The target is a DUF4402 domain-containing protein from Bdellovibrionota.

Target sequence: MMKKTMKKFSTAACVLGLSTIGLMSVDVTKAASDTAQALAVVTAAINIAQVSDLDFGSSVQGDAASTVAPGDGTAAEFAVTGQANTAYTITLPADATVTMITGAGATADEQIGVNSFVSTPAAGANGLLDGSGAQTLNVGATRDALSATQVAGNYSANFTVDVVY

Starting nanobody (VHH), numbered sequentially along the chain: EVQLVESGGGLVQAGGSLRLSCAASGSISSITAMGWYRQAPGKQRVVVASIISERSIFYSNSVKGRFTISRDNAKNTVYLQMNSLKPEDTAVYYCWLLNFGGDKYWGQGTQVTVSS

Predicted structure:
């Protein structure tokens, strides 16, 4: 019920309903309808795929620690894809969590620690996919110095890089 | 099966230029990235450049400012323009392709020799 009173309309007319009658009448009184939009936003999932390995190359027993920078051709590279123009967060391995091994890896001389992971773009909330939903992600690190009795052989380990929106 | 065919290698004097091409053919699903690596005899493989899109490109520090990578998506072809070549650029250059499923493919390589 509504009677906006009184709205006073304007006196003139009101109450007799003479002049306002036409305003409230429509030729068709059966049904009314209106429309609305249904809306949604869908974003592309983020993905990361390995392009190349992090490779410290050849070294000799007793050699000092060696660093691969993210801009070096021996840095690991990943292709990150997802929603265009969208930021993402990069997580690299923490220190003391990656150890390359040769053989069974049972002794310290069969192990080489890999630490000080660094990337371009930098770890943390520094990723940004371009207008095509893409970004290169390059990862470097430092391997430990080798002991004078380091076991000769090929050393390897897997490491992970996580990306999230 | 995907095949990658490189061309454009050869002998050039220091300071010269070469342009490498690599065309992909076969059962190619969506391509995520293409690029180049190089390997000189007795040396480890080195990534030279990679491209995901025109604005998502990596150049290794040894080639930045001298080399330019580009990609023609309609032809599934990647190019490497190599300017100001140095003797240390001498290597076999291999094209590679990464598809959406994470599979990697490599070509047979093309020799680049830069004389001093």
């Amino acid at each position: 019920m509504m009677k906006k009173t009184m709205k006073k309309f304007s006196t003139a007319a009101c109450v007799l309903g003479l002049s306002t009658i036409g305003l409230m009448s429509v030729d068709v009184t059966k049904a009314a309808s209106d429309t609305a939009q249904a809306l949604a936003v869908v974003t592309a999932a983020i993905n990361i795929a390995q392009v190349s390995d992090l490779d410290f190359g050849s070294s000799v027993q007793g050699d000092a620690a060696s660093t691969v920078a993210p801009g070096d051709g021996t840095a690991a590279e990943f292709a990150v894809t997802g929603q265009a123009n969208t930021a993402y967060t990069i997580t690299l391995p923490a220190d003391a969590t990656v150890t390359m091994i040769t053989g069974a890896g049972a002794t310290a001389d069969e192990q080489i620690g890999v630490n000080s992971f660094v990337s371009t773009p930098a770890a943390g909330a520094n990723g940004l996919l371009d207008g095509s939903g893409a970004q290169t992600l390059n990862v470097g690190a430092t391997r430990d110095a080798l002991s004078a009795t380091q076991v000769a052989g090929n050393y390897s380990a897997n490491f992970t890089v996580d990306v999230v929106y | 099966e995907v095949q990658l065919v490189e061309s454009g290698g050869g002998l050039v004097q220091a300071g010269g230029s070469l342009r490498l091409s690599c065309a992909a053919s076969g059962s190619i699903s969506s391509i995520t990235a293409m690029g180049w690596y190089r390997q000189a005899p007795g040396k480890q493989r080195v990534v030279v450049a990679s491209i995901i899109s025109e604005r998502s490109i990596f150049y290794s520090n040894s080639v930045k400012g001298r080399f330019t990578i580009s990609r023609d998506n309609a032809k599934n072809t990647v190019y490497l323009q190599m300017n100001s070549l140095k003797p240390e650029d001498t290597a076999v250059y291999y094209c590679w392709l990464l598809n959406f499923g994470g599979d990697k493919y490599w070509g047979q390589g093309t020799q680049v020799t830069v004389s001093s």

All structures and binding effects described here are computational predictions, and none has been measured.

The first design, S53Y, ranks far lower than the starting nanobody. Ser53, in the binder's CDR2, hydrogen-bonds to target Asp130, whereas the tyrosine variant has no reliably modelled binding mode. Tyrosine keeps a hydroxyl but holds it much farther from the backbone, probably too far to serve the same carboxylate. The starting sequence remains the working design.

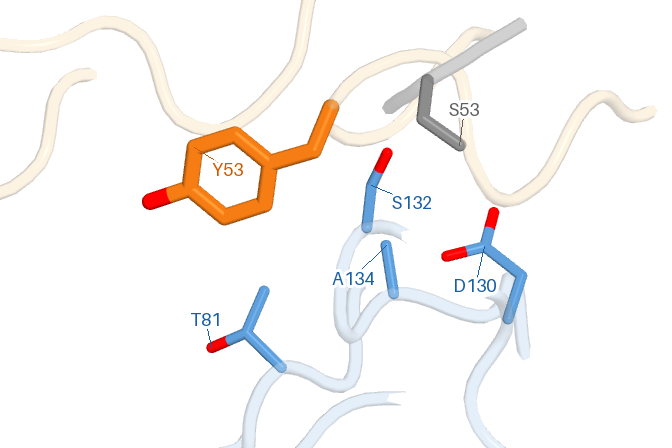
S53Y laid onto the earlier design's pose near target Thr81, Asp130, Ser132 and Ala134, with the old side chain gray, the new one orange and target residues blue. The close-ups each come from a single predicted structure, whose polar contacts are dashed; a bond that most other predictions lack is treated as absent in the text.

S50R is computed to be strongly unfavorable. The original CDR2 serine forms a hydrogen bond with target Glu77. Arginine could in principle pair with that acid, yet the model cannot place the variant with confidence, suggesting that complementary charge does not make up for replacing a short side chain with a long one.

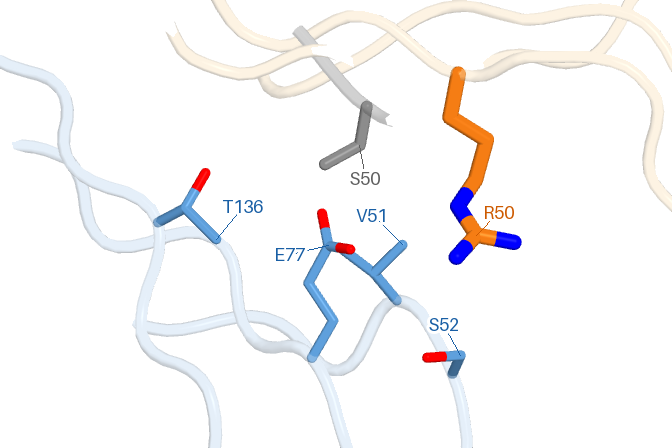
S50R beside target Val51, Ser52, Glu77 and Thr136.

With I57F, the nanobody is much less likely to bind, by the model. Ile57 of CDR2 only grazes target Thr136, and the phenylalanine variant yields no dependable complex. So slight a contact does not explain the loss, although an aromatic ring might disturb the neighboring binder residues that do engage the target.

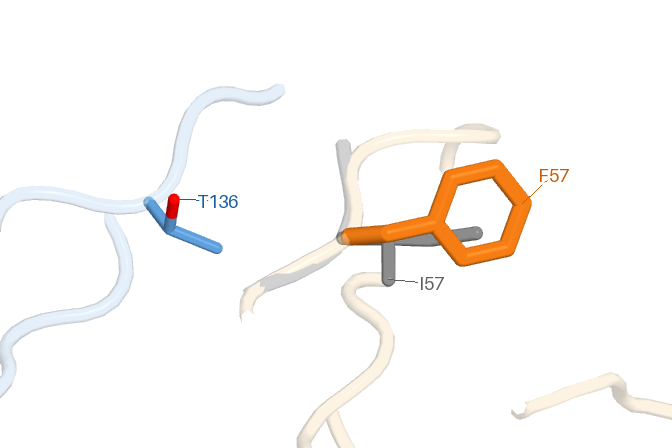
I57F laid onto the earlier design's pose, next to target Thr136.

F58Y ranks lower than the working design. The binder's Phe58, in CDR2, rests against target Gly71 in a loop and Glu77, Thr136 and Asn138 on strands. With tyrosine, the position of the nanobody becomes uncertain. The ring may already fit closely, leaving little room or no suitable partner for an added hydroxyl.

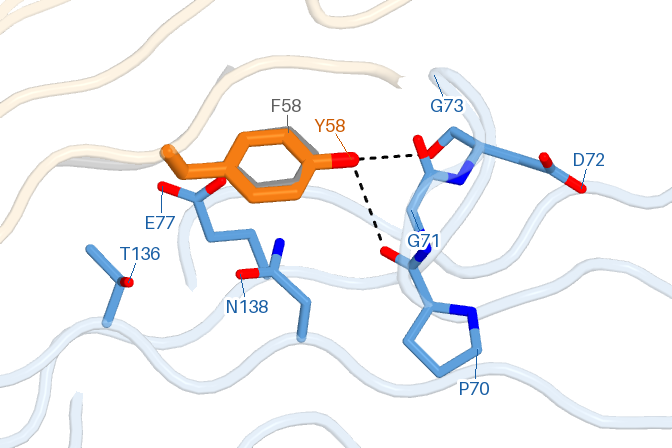
F58Y among target Pro70, Gly71, Asp72, Gly73, Glu77, Thr136 and Asn138.

R55S is computed to be favorable. Arg55 of CDR2 lies against target Asp130 without hydrogen-bonding to it, while serine keeps the contact and adds a hydrogen bond. A short hydroxyl-bearing side chain appears to suit this aspartate better than a long, flexible cation, despite the lost charge attraction. R55S is carried into the working design.

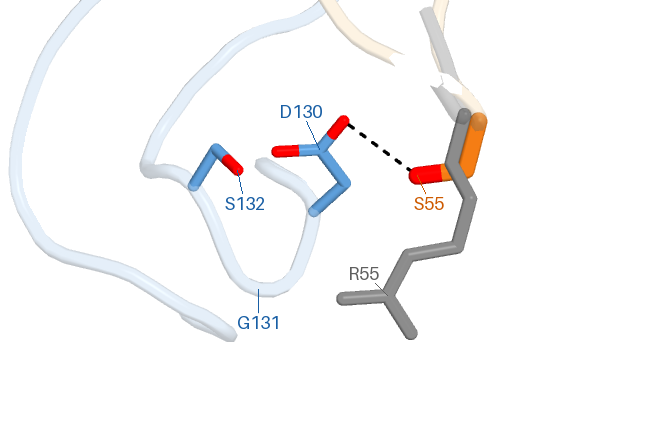
R55S near target Asp130, Gly131 and Ser132.

The T32N design ranks far below the new working design. Thr32, in the binder's CDR1, makes only marginal contact with target Ala79 and Thr81, and no trustworthy pose emerges with asparagine. These contacts offer little explanation, though threonine's branched shape may help support the binder's own loop.

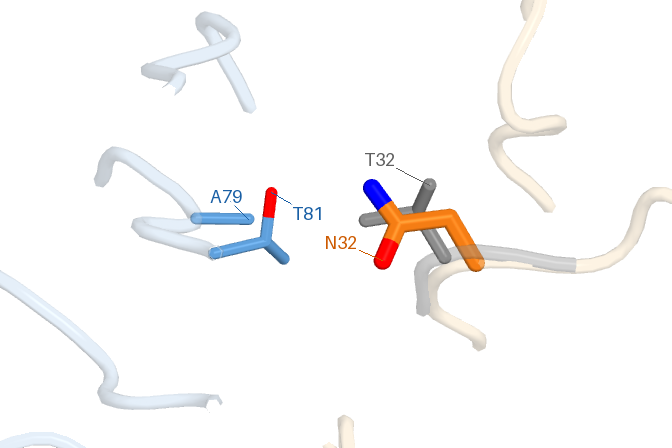
T32N laid onto the earlier design's pose, near target Ala79 and Thr81.

By the model, S56H makes binding much less likely. The CDR2 residue Ser56 hydrogen-bonds to target Asp130 and to the backbone of Ala134, and sits against Ala134 and Gln135. The histidine variant cannot be positioned reliably. An imidazole can form hydrogen bonds, but probably not with the short reach that lets serine engage both partners.

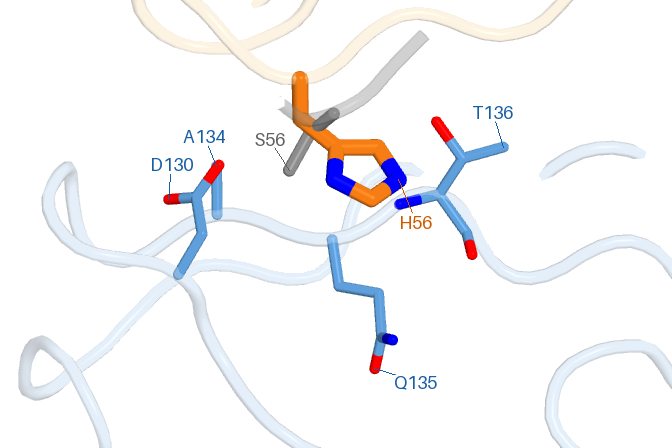
S56H beside target Asp130, Ala134, Gln135 and Thr136.

I57T leaves the ranking essentially unchanged. Threonine brushes target Thr136 just as isoleucine does. Both residues branch at the β-carbon, so, taken with I57F, the result suggests that compact shape matters more than hydrophobicity at this binder position. The working design keeps Ile57.

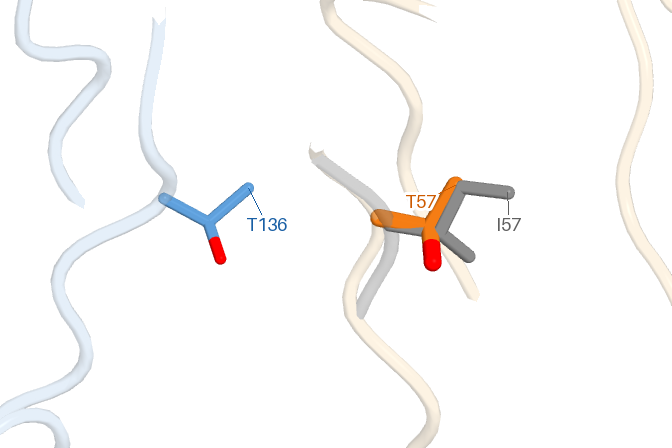
I57T next to target Thr136.

I52L ranks higher than the working design. Both isoleucine and leucine at this CDR2 position pack against target Ala79, Ala134, Gln135 and Thr136, a strand surface whose small alanine side chains suit an aliphatic partner. The contacted residues are the same and so do not explain the gain, but moving the branch one carbon outward may improve the fit. The working design now carries I52L/R55S.

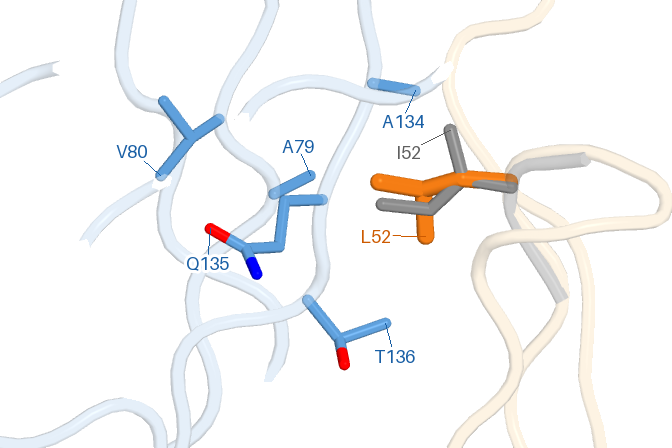
I52L against target Ala79, Val80, Ala134, Gln135 and Thr136.

The computed effect of S56G is strongly unfavorable. In the updated working design, Ser56 still hydrogen-bonds to target Asp130 and the Ala134 backbone, and still touches Ala134. Glycine removes the hydroxyl, frees the backbone and leaves the binding mode unresolved. Since both histidine and glycine fare poorly, small size alone is apparently not enough.

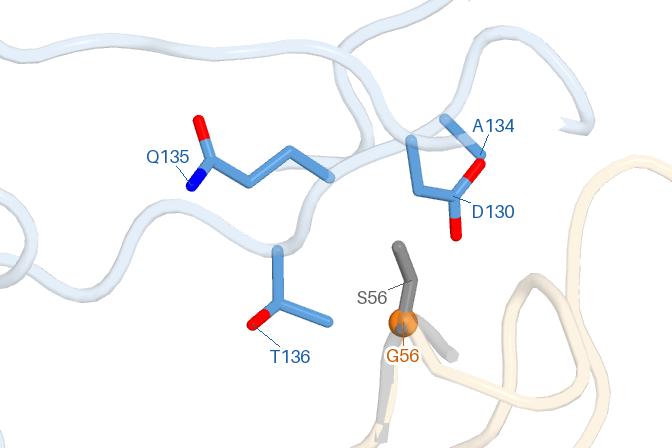
S56G near target Asp130, Ala134, Gln135 and Thr136.

S50E ranks far lower. It replaces the binder serine that hydrogen-bonds to target Glu77 with another carboxylate, and the model settles on no convincing complex. Repulsion between the acids may contribute, but the oppositely charged arginine also ranks far lower, so loss of the short serine hydrogen bond is the more plausible shared cause.

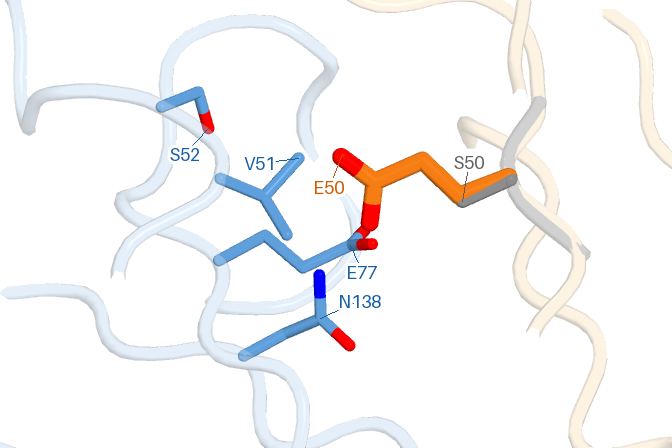
S50E laid onto the earlier design's pose, near target Val51, Ser52, Glu77 and Asn138.

The S56Q design is much less likely to bind, by the model. Glutamine contacts target Asp130, Ala134 and Gln135 and hydrogen-bonds to the backbone of Thr136, but it gives up serine's hydrogen bonds to Asp130 and the Ala134 backbone. The binder's Phe58 also loses its contact with target Thr136. The longer side chain seems to reach past the original partners and unsettle nearby packing, which its new bond does not offset.

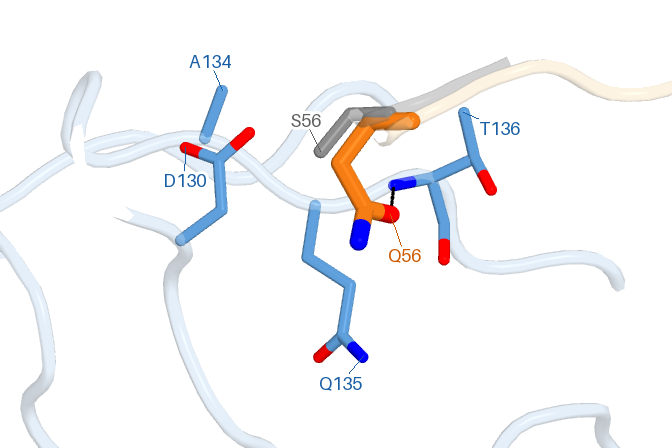
S56Q beside target Asp130, Ala134, Gln135 and Thr136.

F58P is computed to be highly unfavorable. It removes the binder ring that spans target Gly71, Glu77, Thr136 and Asn138, and the resulting pose is uncertain. Proline cannot cover the same area and also constrains the backbone. Together with the milder loss for tyrosine, this points to a preference for an unsubstituted aromatic ring.

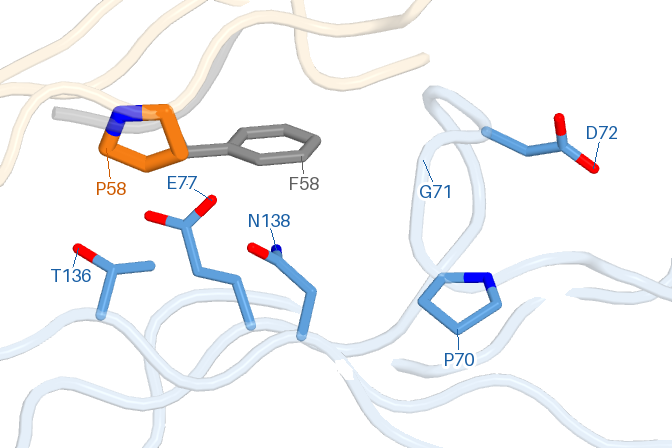
F58P among target Pro70, Gly71, Asp72, Glu77, Thr136 and Asn138.

L98M ranks well below the working design, by a large margin. Leu98, in the binder's CDR3, lightly touches target Ala49, Gln50, Val51 and Ala79, whereas methionine packs against Ala49. The contacts do not account for so large a drop. One possibility is that leucine's compact, branched shape fits between these residues in a way that a longer chain does not.

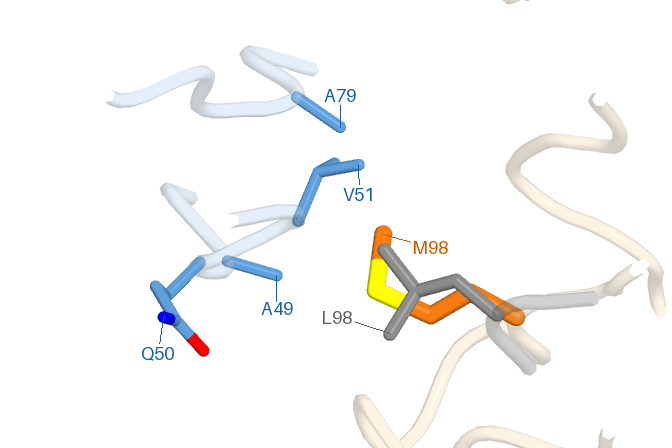
L98M near target Ala49, Gln50, Val51 and Ala79.

With S50G, the model finds binding far less likely. Glycine has no side chain to hydrogen-bond with target Glu77, and the variant lacks a well-defined pose. Crowding and charge cannot explain this result, so the arginine, glutamate and glycine designs together suggest that the interface depends on a hydroxyl held close to the binder backbone.

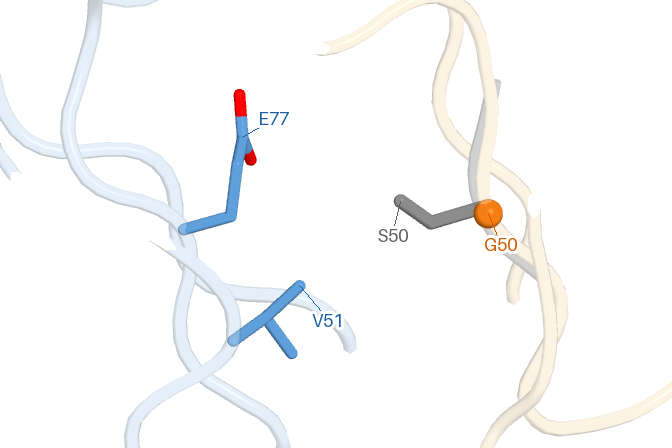
S50G near target Val51 and Glu77.

S56Y is computed to be strongly unfavorable. Serine's bonds to target Asp130 and the Ala134 backbone give way to an arrangement that the model cannot predict with confidence. Tyrosine supplies a hydroxyl, but at the far end of a bulky ring. As with histidine, glycine and glutamine, the likely problem is that no hydrogen-bonding group sits where serine places it.

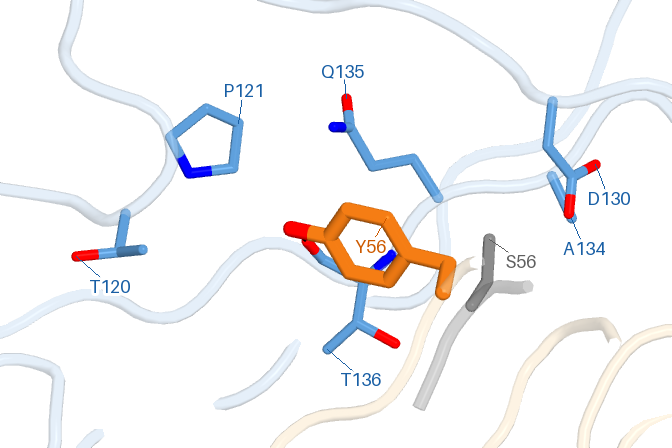
S56Y near target Thr120, Pro121, Asp130, Ala134, Gln135 and Thr136.

L98F ranks far lower than the working design. Like methionine, phenylalanine packs against target Ala49 in place of leucine's light contacts with Ala49, Gln50, Val51 and Ala79. The binder's Phe100 gains a contact with target Thr81, but its Phe58 loses those with Glu77 and Thr136. The larger side chain may shift the nanobody, improving contact at CDR3 at the expense of CDR2. The edit is not kept.

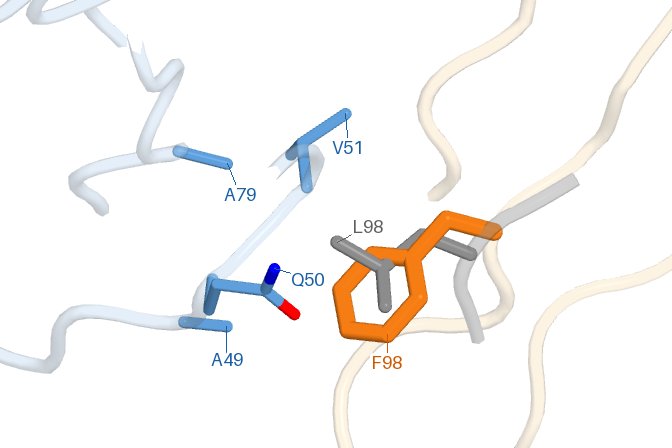
L98F near target Ala49, Gln50, Val51 and Ala79.

The best design overall is I52L/R55S, which ranks far higher than the starting nanobody and has a confidently predicted interface.

Final sequence: EVQLVESGGGLVQAGGSLRLSCAASGSISSITAMGWYRQAPGKQRVVVASILSESSIFYSNSVKGRFTISRDNAKNTVYLQMNSLKPEDTAVYYCWLLNFGGDKYWGQGTQVTVSS

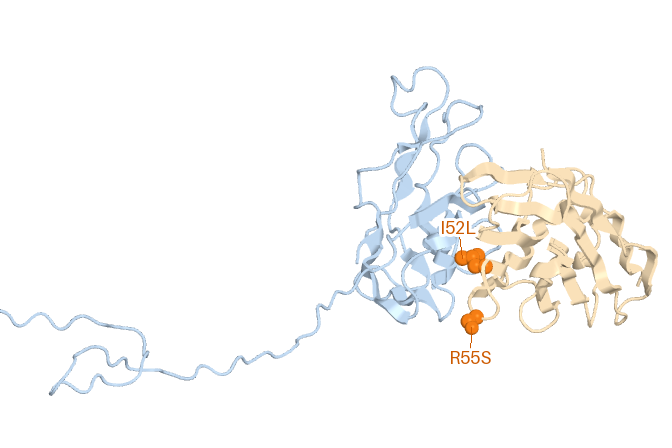
The final complex, with the target pale blue, the binder pale orange and the side chains that differ from the start shown as orange spheres.

The predictions favor a binder that meets this target mainly through CDR2, with short hydroxyl-bearing side chains facing its acidic residues. Binder Ser50 bonds to target Glu77, Ser53 to Asp130, and Ser56 to both Asp130 and the Ala134 backbone. Serine is also preferred to arginine at binder position 55, although in the final model it only packs against Asp130, so its hydrogen bond is less certain. Alongside these polar contacts, the model favors leucine at position 52, against target Ala79, Ala134, Gln135 and Thr136, and phenylalanine at position 58, against target Gly71, Glu77, Thr136 and Asn138.

The framework and CDR3 complete the predicted interface through residues that are not varied here. Binder Val47 and Asn61 form backbone-to-backbone hydrogen bonds with target loop residues Gly73 and Gly71, respectively. Binder Gln44 bonds to target Asp55, and binder Val46 lies against target Gly73 and Thr74. In CDR3, Trp96 covers target Val51, and Lys104 bonds to target Gln50.

The predictions argue against longer or bulkier replacements for binder serines 50, 53 and 56, even ones with a complementary charge or a hydroxyl, and against glycine at 50 or 56. They also disfavor tyrosine and especially proline at 58. Lightly contacting positions are not free to vary either. The model prefers threonine to asparagine at 32, isoleucine or threonine to phenylalanine at 57, and leucine to methionine or phenylalanine at 98.